Target: bacterial RNA polymerase sigma-70 region 2 domain-containing protein.

Target sequence: MKNHYIDNKRFEEIILLYQQDPKTYEEDLVSLFDLLITNIIDSFRFKVDPDDARQECFTLVLKTVKNFKPRKGTAFNYFTTIIVNNLKLLYTREKKYNKKIENYIERKKDDFI

Starting minibinder: MEEELEEELAELVEDLIAHLRFFQQLRKNFIEDLKSKVKRIEEAEEEGDEEEVEEEIEELREAIVTQLRQMRMLVEQIEGDLKEIEEVLEKA

Modelled complex:
Amino acid sequence: MKNHYIDNKRFEEIILLYQQDPKTYEEDLVSLFDLLITNIIDSFRFKVDPDDARQECFTLVLKTVKNFKPRKGTAFNYFTTIIVNNLKLLYTREKKYNKKIENYIERKKDDFI
Amino acid sequence: MEEELEEELAELVEDLIAHLRFFQQLRKNFIEDLKSKVKRIEEAEEEGDEEEVEEEIEELREAIVTQLRQMRMLVEQIEGDLKEIEEVLEKA
């Protein structure tokens, strides 16, 4: 079950309904975002903690869903762009953190002398 | 040992299939976006709204650059999948 197809017409329909009635359509929307985020994490294989990545991507898409309008293009591409850009940012931050740790370890080796 | 390699190969092939299916969805939605944006440009031209035409052309340009970048990244992942599969086959 790695690759569930996301029908863009239904995705856009749920987004618009959620924008009007969040309580009624929240579960449907979360289900579609979960599927999209999972597909992207599995497909792009960014070297990041997948649990952290999912959590940050969910927060981001839920914050931005009210901004989606059909005139901006398909919802599939709109949210795929948001998610991929967020994953690239997470990867860059983890890479910088790991380099800081490597540099700290190297300095401690020199202190031992 | 041979069964462990067959299981590894099967997982890699499933990953490759998943990446190809996601690429198919990206391509389909990219084509739909392009058609919609061209239609909007044509409508703005018919209305004589030159400012709208310029805005829609810029949005089309940005969409093309962004979506082609995403497709390129996914192709790089697919190439990685193929290299991993090749490495497993060399062990067999």

All structures and binding outcomes here are in silico predictions, not measurements.

## Trial 1

Scored S36Q+R40Y. Predicted verdict: large gain. Binder R40 had sat against the target's likewise positive R71; Y40 packed on target K72 instead. Q36 reached the target's G73 backbone with a new hydrogen bond. Less repulsion and better loop contact probably helped, and both mutations were kept.

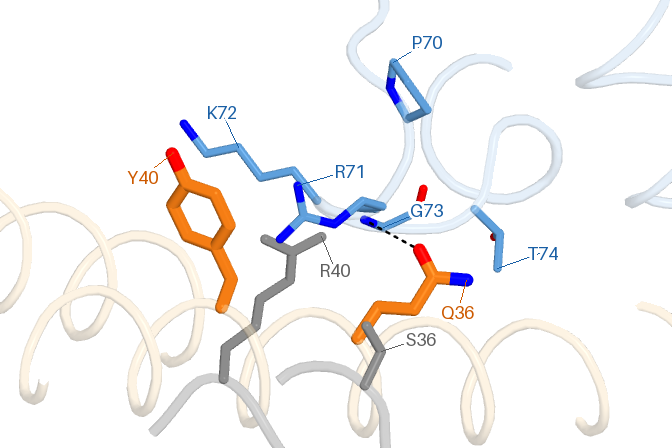
R40Y and S36Q near target R71, K72 and G73, with old side chains gray, new ones orange and target residues blue. Throughout, dashed lines are the polar contacts of just the one model drawn; the text follows the consensus of the predictions, so the two can differ.

## Trial 2

With Q25N+N29G+Q70L, binding was predicted to weaken. N25 lost the hydrogen bond to the target's I6 backbone, and G29 gave up packing on target F76. L70 traded a hydrogen bond for wider packing. Glycine, which also destabilizes helices, was a plausible culprit.

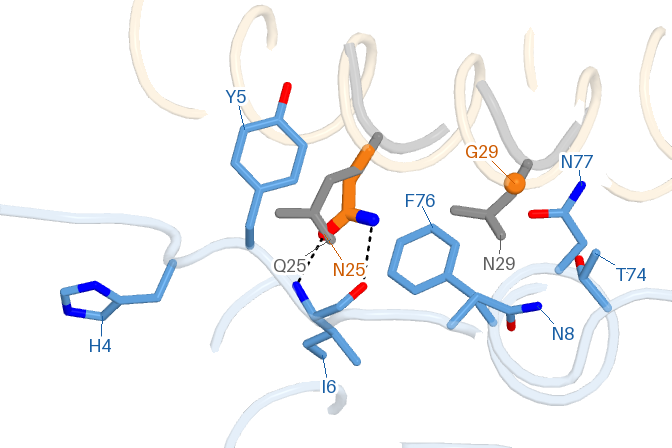
Q25N and N29G near target Y5, I6, F76 and N77.

## Trial 3

Honestly, the E14Y+R21Q+L26I+Q67M mutant looked like a big step backward in the model. Y14 found no partner, Q21 left target N3, and M67 lost the hydrogen bond to target N77. These losses may have outweighed I26's new packing on target F44 and F76.

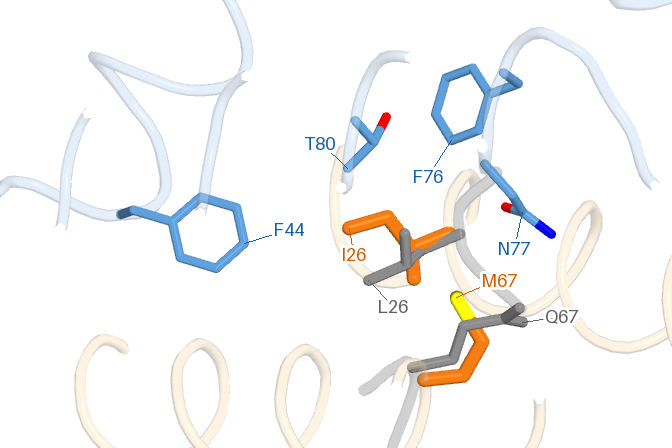
L26I and Q67M near target F44, F76 and N77.

## Trial 4

E11Q+E43M against the target: predicted unfavorable. Binder E43 had formed a salt bridge with target R71, and E11 had grazed target K2. Neither replacement held a contact, suggesting that acids suited these basic patches.

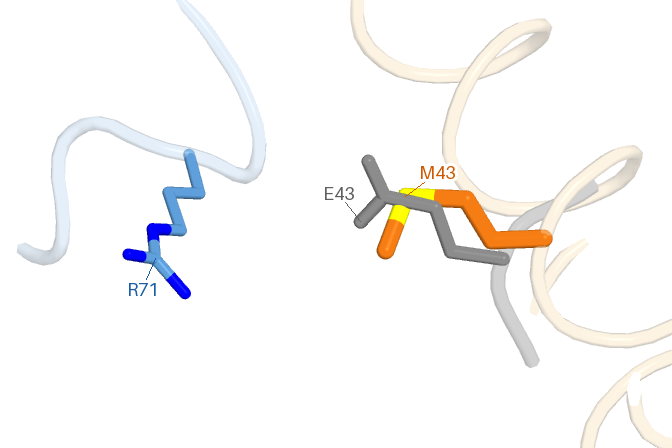
E43M near target R71.

## Trial 5

Consider A18S+L26Y+Q77A, which improved predicted binding. Binder L26 had only brushed target F76, N77 and T80, whereas the larger Y26 packed on all three. S18 added hydrogen bonds to target N3, and A77 fitted against target F44 and R45. All three were carried forward, with the credit unresolved.

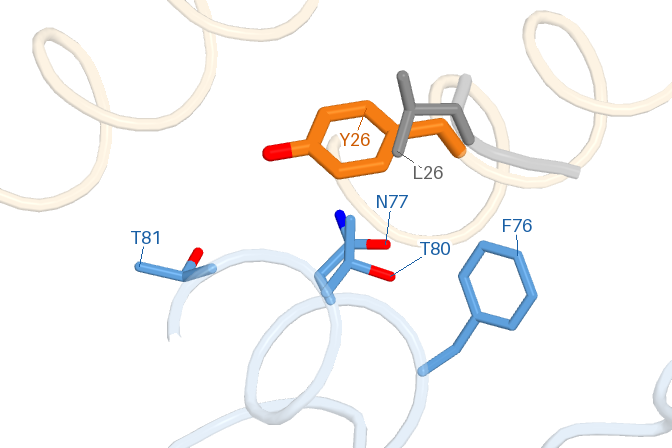
L26Y near target F76, N77 and T80.

## Trial 6

Scored F22L+Y26Q. Predicted verdict: large loss. The model could no longer place the binder reliably. Its F22 had lain among target I40, F44 and F76, and Y26 against F76 and T80, so losing both rings probably stripped the hydrophobic center.

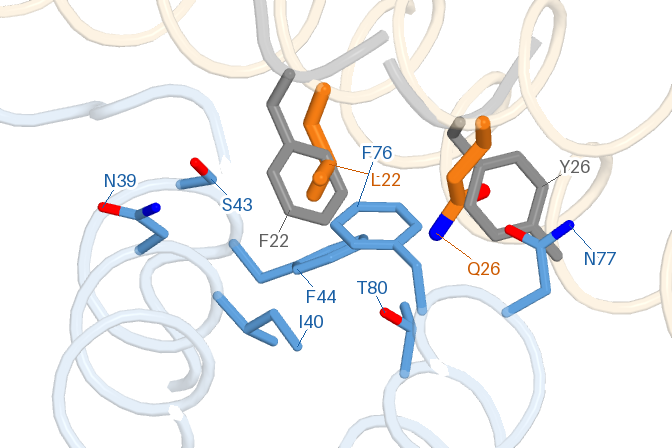
F22L and Y26Q near target I40, F44, F76 and T80.

## Trial 7

With E56Y+Q67R, binding was expected to weaken. Y56 replaced a salt bridge to target R71 with a hydrogen bond and packing. R67 reached target T81, while binder Q70 lost its bond there and Y26 lost target N77. The long arginine may have displaced its neighbors.

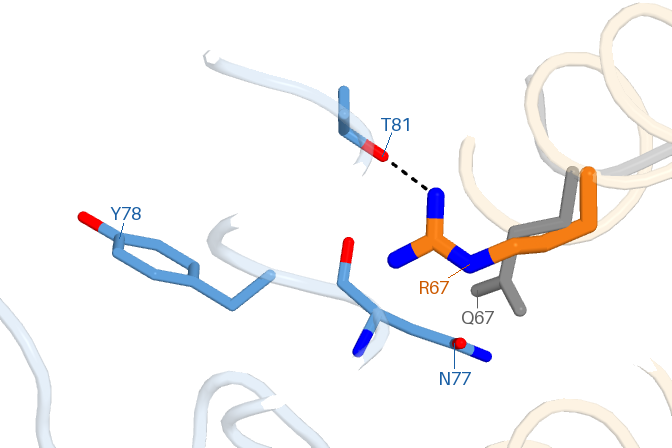
Q67R near target N77 and T81.

## Trial 8

Honestly, the A77Q+D81Y mutant looked like a wash in the prediction. Y81 packed on target R45 where D81 had made a salt bridge. Q77 and Y81 hydrogen-bonded to the target's F44 and S43 backbones, respectively, perhaps offsetting that loss. Neither was kept.

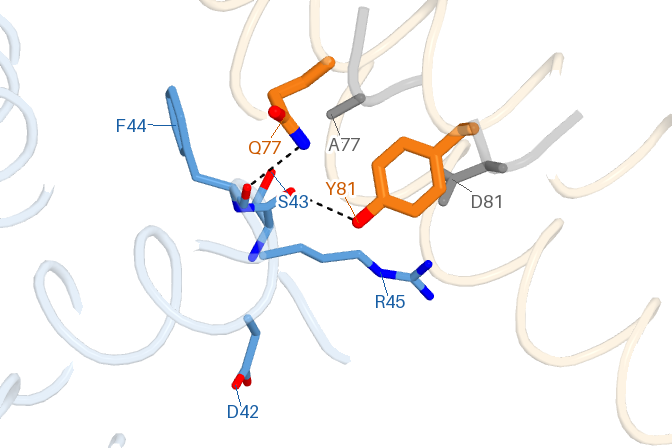
A77Q and D81Y near target S43, F44 and R45.

## Trial 9

F22W+L74M against the target: computed as unfavorable. W22 reached target L36 but left N3 and S43, and M74 also left S43. Binder H19 lost its hydrogen bonds to target D42. The bigger ring may have shifted the helix.

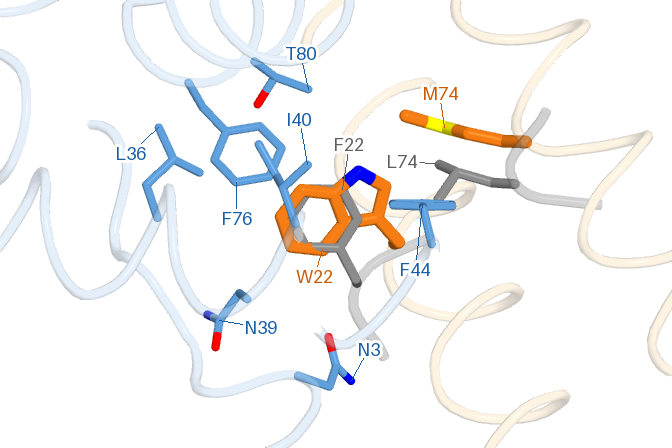
F22W and L74M near target L36, I40, F44 and F76.

## Trial 10

Consider Q25N+G80E, which strengthened modelled binding. This time N25 kept the bond to the target's I6 backbone and also packed on I6. E80 packed on target R45, supplying a complementary charge and a residue better suited to a helix than glycine. Either could have helped; both joined the best design so far.

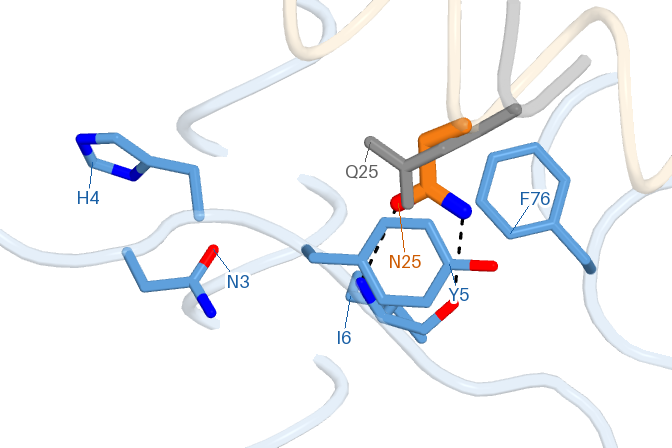
Q25N near target Y5, I6 and F76.

## Trial 11

Scored Y26L+D33S. Predicted verdict: large loss. No dependable binding mode emerged. Y26 had packed on target F76 and T80, and D33 had bonded to the target's T74 backbone. Earlier designs had docked with L26, so the lost ring alone seemed an incomplete explanation.

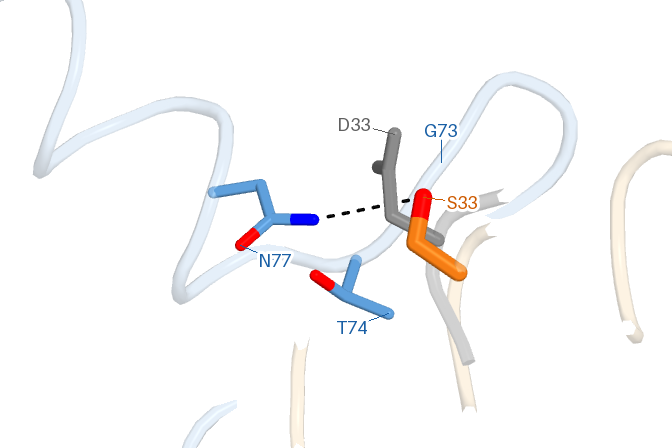
D33S near target G73, T74 and N77.

## Trial 12

With F22L+L74F+E80L, binding was predicted to weaken sharply. The complex's geometry became uncertain. Binder L74 had lain against target S43 and F44, and E80 against R45. Both designs carrying L22 had now failed to dock convincingly, implicating the missing phenylalanine without isolating it.

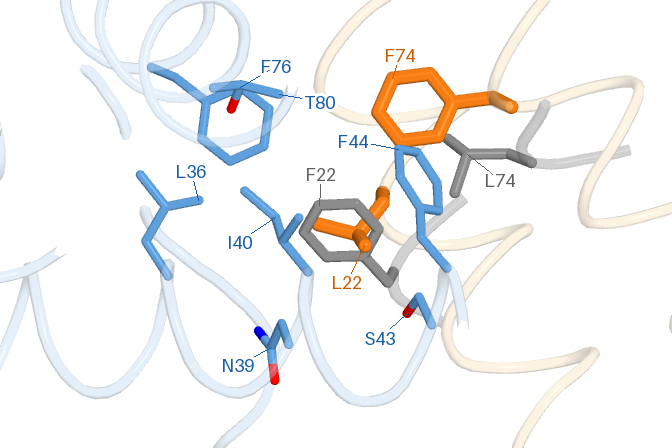
F22L and L74F near target I40, S43, F44 and F76.

## Trial 13

Honestly, the L34I+E42K+E56D+Q70L mutant looked like an improvement in the model. L70 gave up glutamine's hydrogen bond to target T81 but packed across F44, T80, T81 and V84, a largely nonpolar surface suited to leucine. Binder position 56 switched its salt bridge from target K72 to R71, while 34 and 42 stayed off the interface. All four were kept. With Q25N and Q70L now both in improved designs, N29G looked more suspect in trial 2.

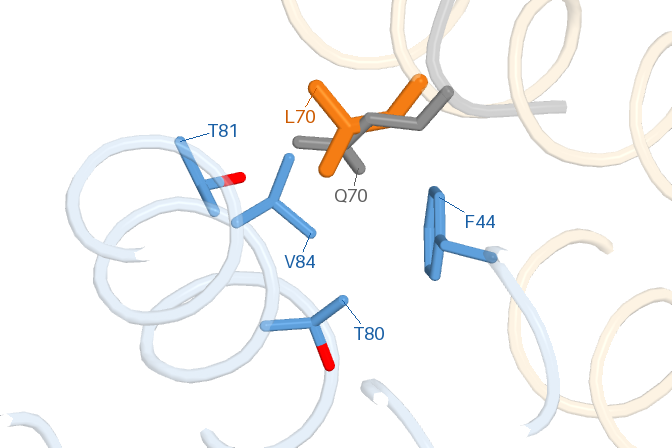
Q70L near target F44, T80, T81 and V84.

## Trial 14

M73I+E84Y against the target: predicted strongly unfavorable. Binder M73 had spanned target F44, V84 and K88; the shorter, branched I73 reached only F44. Y84 lost the salt bridge to target R45. Both losses probably mattered.

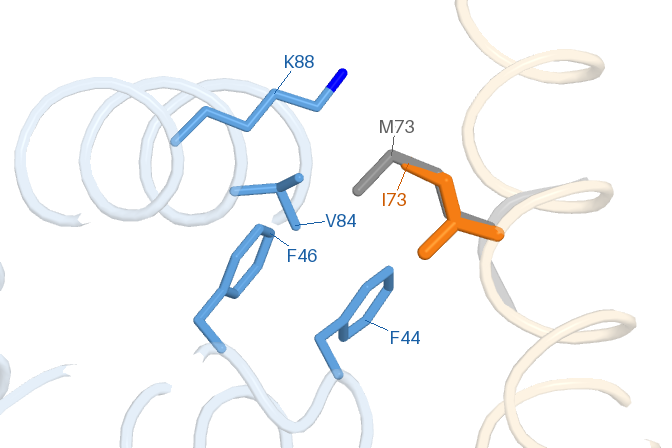
M73I near target F44, V84 and K88.

## Trial 15

Consider S18L+L70K+L74E+E80A, which greatly worsened predicted binding. The binder docked differently: L18 moved from target N3 to Y91, K70 hardly made contact, E74 paired with target K88, and A80 left target R45. Charging the two leucine positions that had covered target F44 probably disfavored the earlier arrangement.

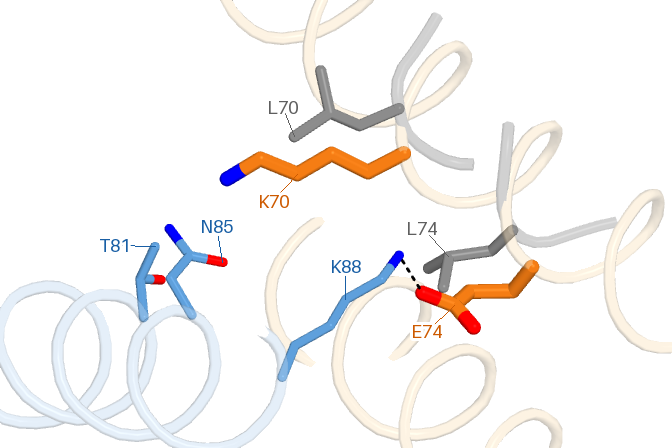
L70K and L74E near target T81, N85 and K88, with the old binder laid onto the new pose.

## Trial 16

Scored D15N+Y40E+E80N. Predicted verdict: large loss. E40 gained a salt bridge to target R71, where tyrosine had only packed. However, N15 and N80 lost their bridges to target K2 and R45, respectively, suggesting that extra charge at R71 could not replace those pairings.

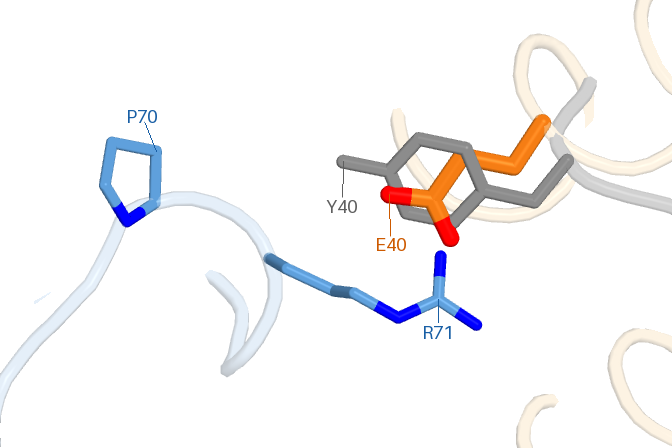
Y40E near target P70 and R71.

## Trial 17

With Y40W+M73L, binding was expected to weaken greatly. W40 packed on target R71 as tyrosine had. L73, like isoleucine before it, kept target F44 but missed V84 and K88, pointing again to methionine's reach.

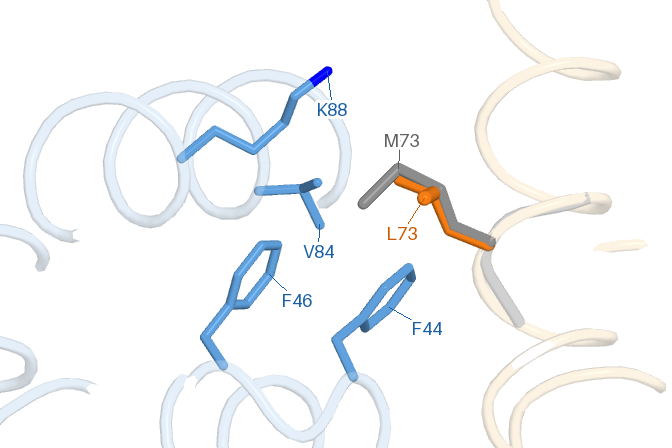
M73L near target F44, V84 and K88.

## Trial 18

Honestly, the F22S+N25I mutant looked like a major step backward in the prediction. S22 hydrogen-bonded to target N3 and S43 but abandoned the broad hydrophobic patch under F22. I25 lost the bond to the target's I6 backbone. Small polar contacts apparently could not replace a buried ring.

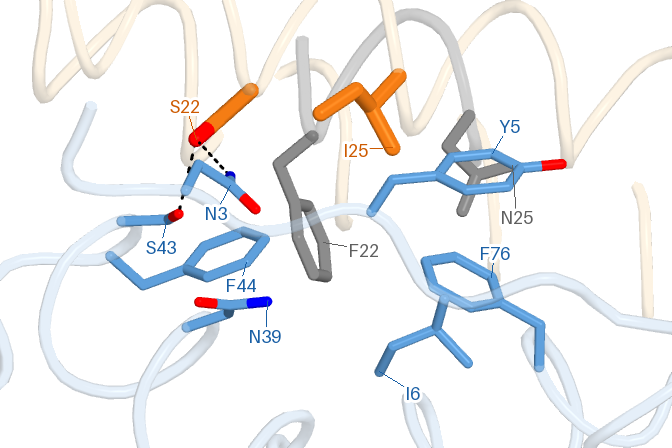
F22S and N25I near target N3, I6, S43, F44 and F76.

## What the predictions favor

The best design overall came from trial 13, with a confidently modelled interface and far better predicted binding than the start.

Final sequence: MEEELEEELAELVEDLISHLRFFQNYRKNFIEDIKQKVKYIKEAEEEGDEEEVEEDIEELREAIVTQLRLMRMLVEAIEEDLKEIEEVLEKA

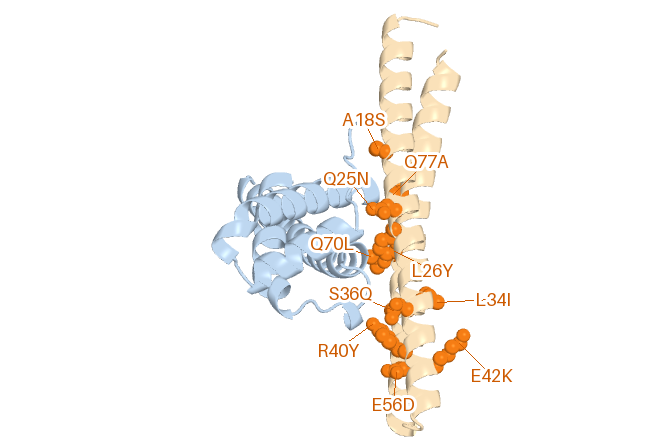
The final complex, with the target pale blue, the binder pale orange and side chains that differ from the start as orange spheres.

The predictions favor a hydrophobic center over target I40, F44, F76, T80 and V84. The binder's first helix supplies F22 and Y26, and its second supplies L70, L74 and a long, unbranched M73 reaching target V84 and K88.

Around that center, they favor hydrogen-bonding side chains: binder S18 to target N3, H19 to target D42, N25 to the target's I6 backbone, N29 to target T74 and Q67 to target N77. The basic edges suit acids, with binder D15 facing target K2, binder E52, D56 and E59 facing R71, and binder E80, D81 and E84 facing R45. Tyrosine at binder position 40 also suits the R71 loop.

They argue against replacing the binder's F22, shortening M73, charging positions 70 and 74, putting glycine at 29 or removing its acids from the rim. Because every trial combined mutations, each single-position preference remains an inference.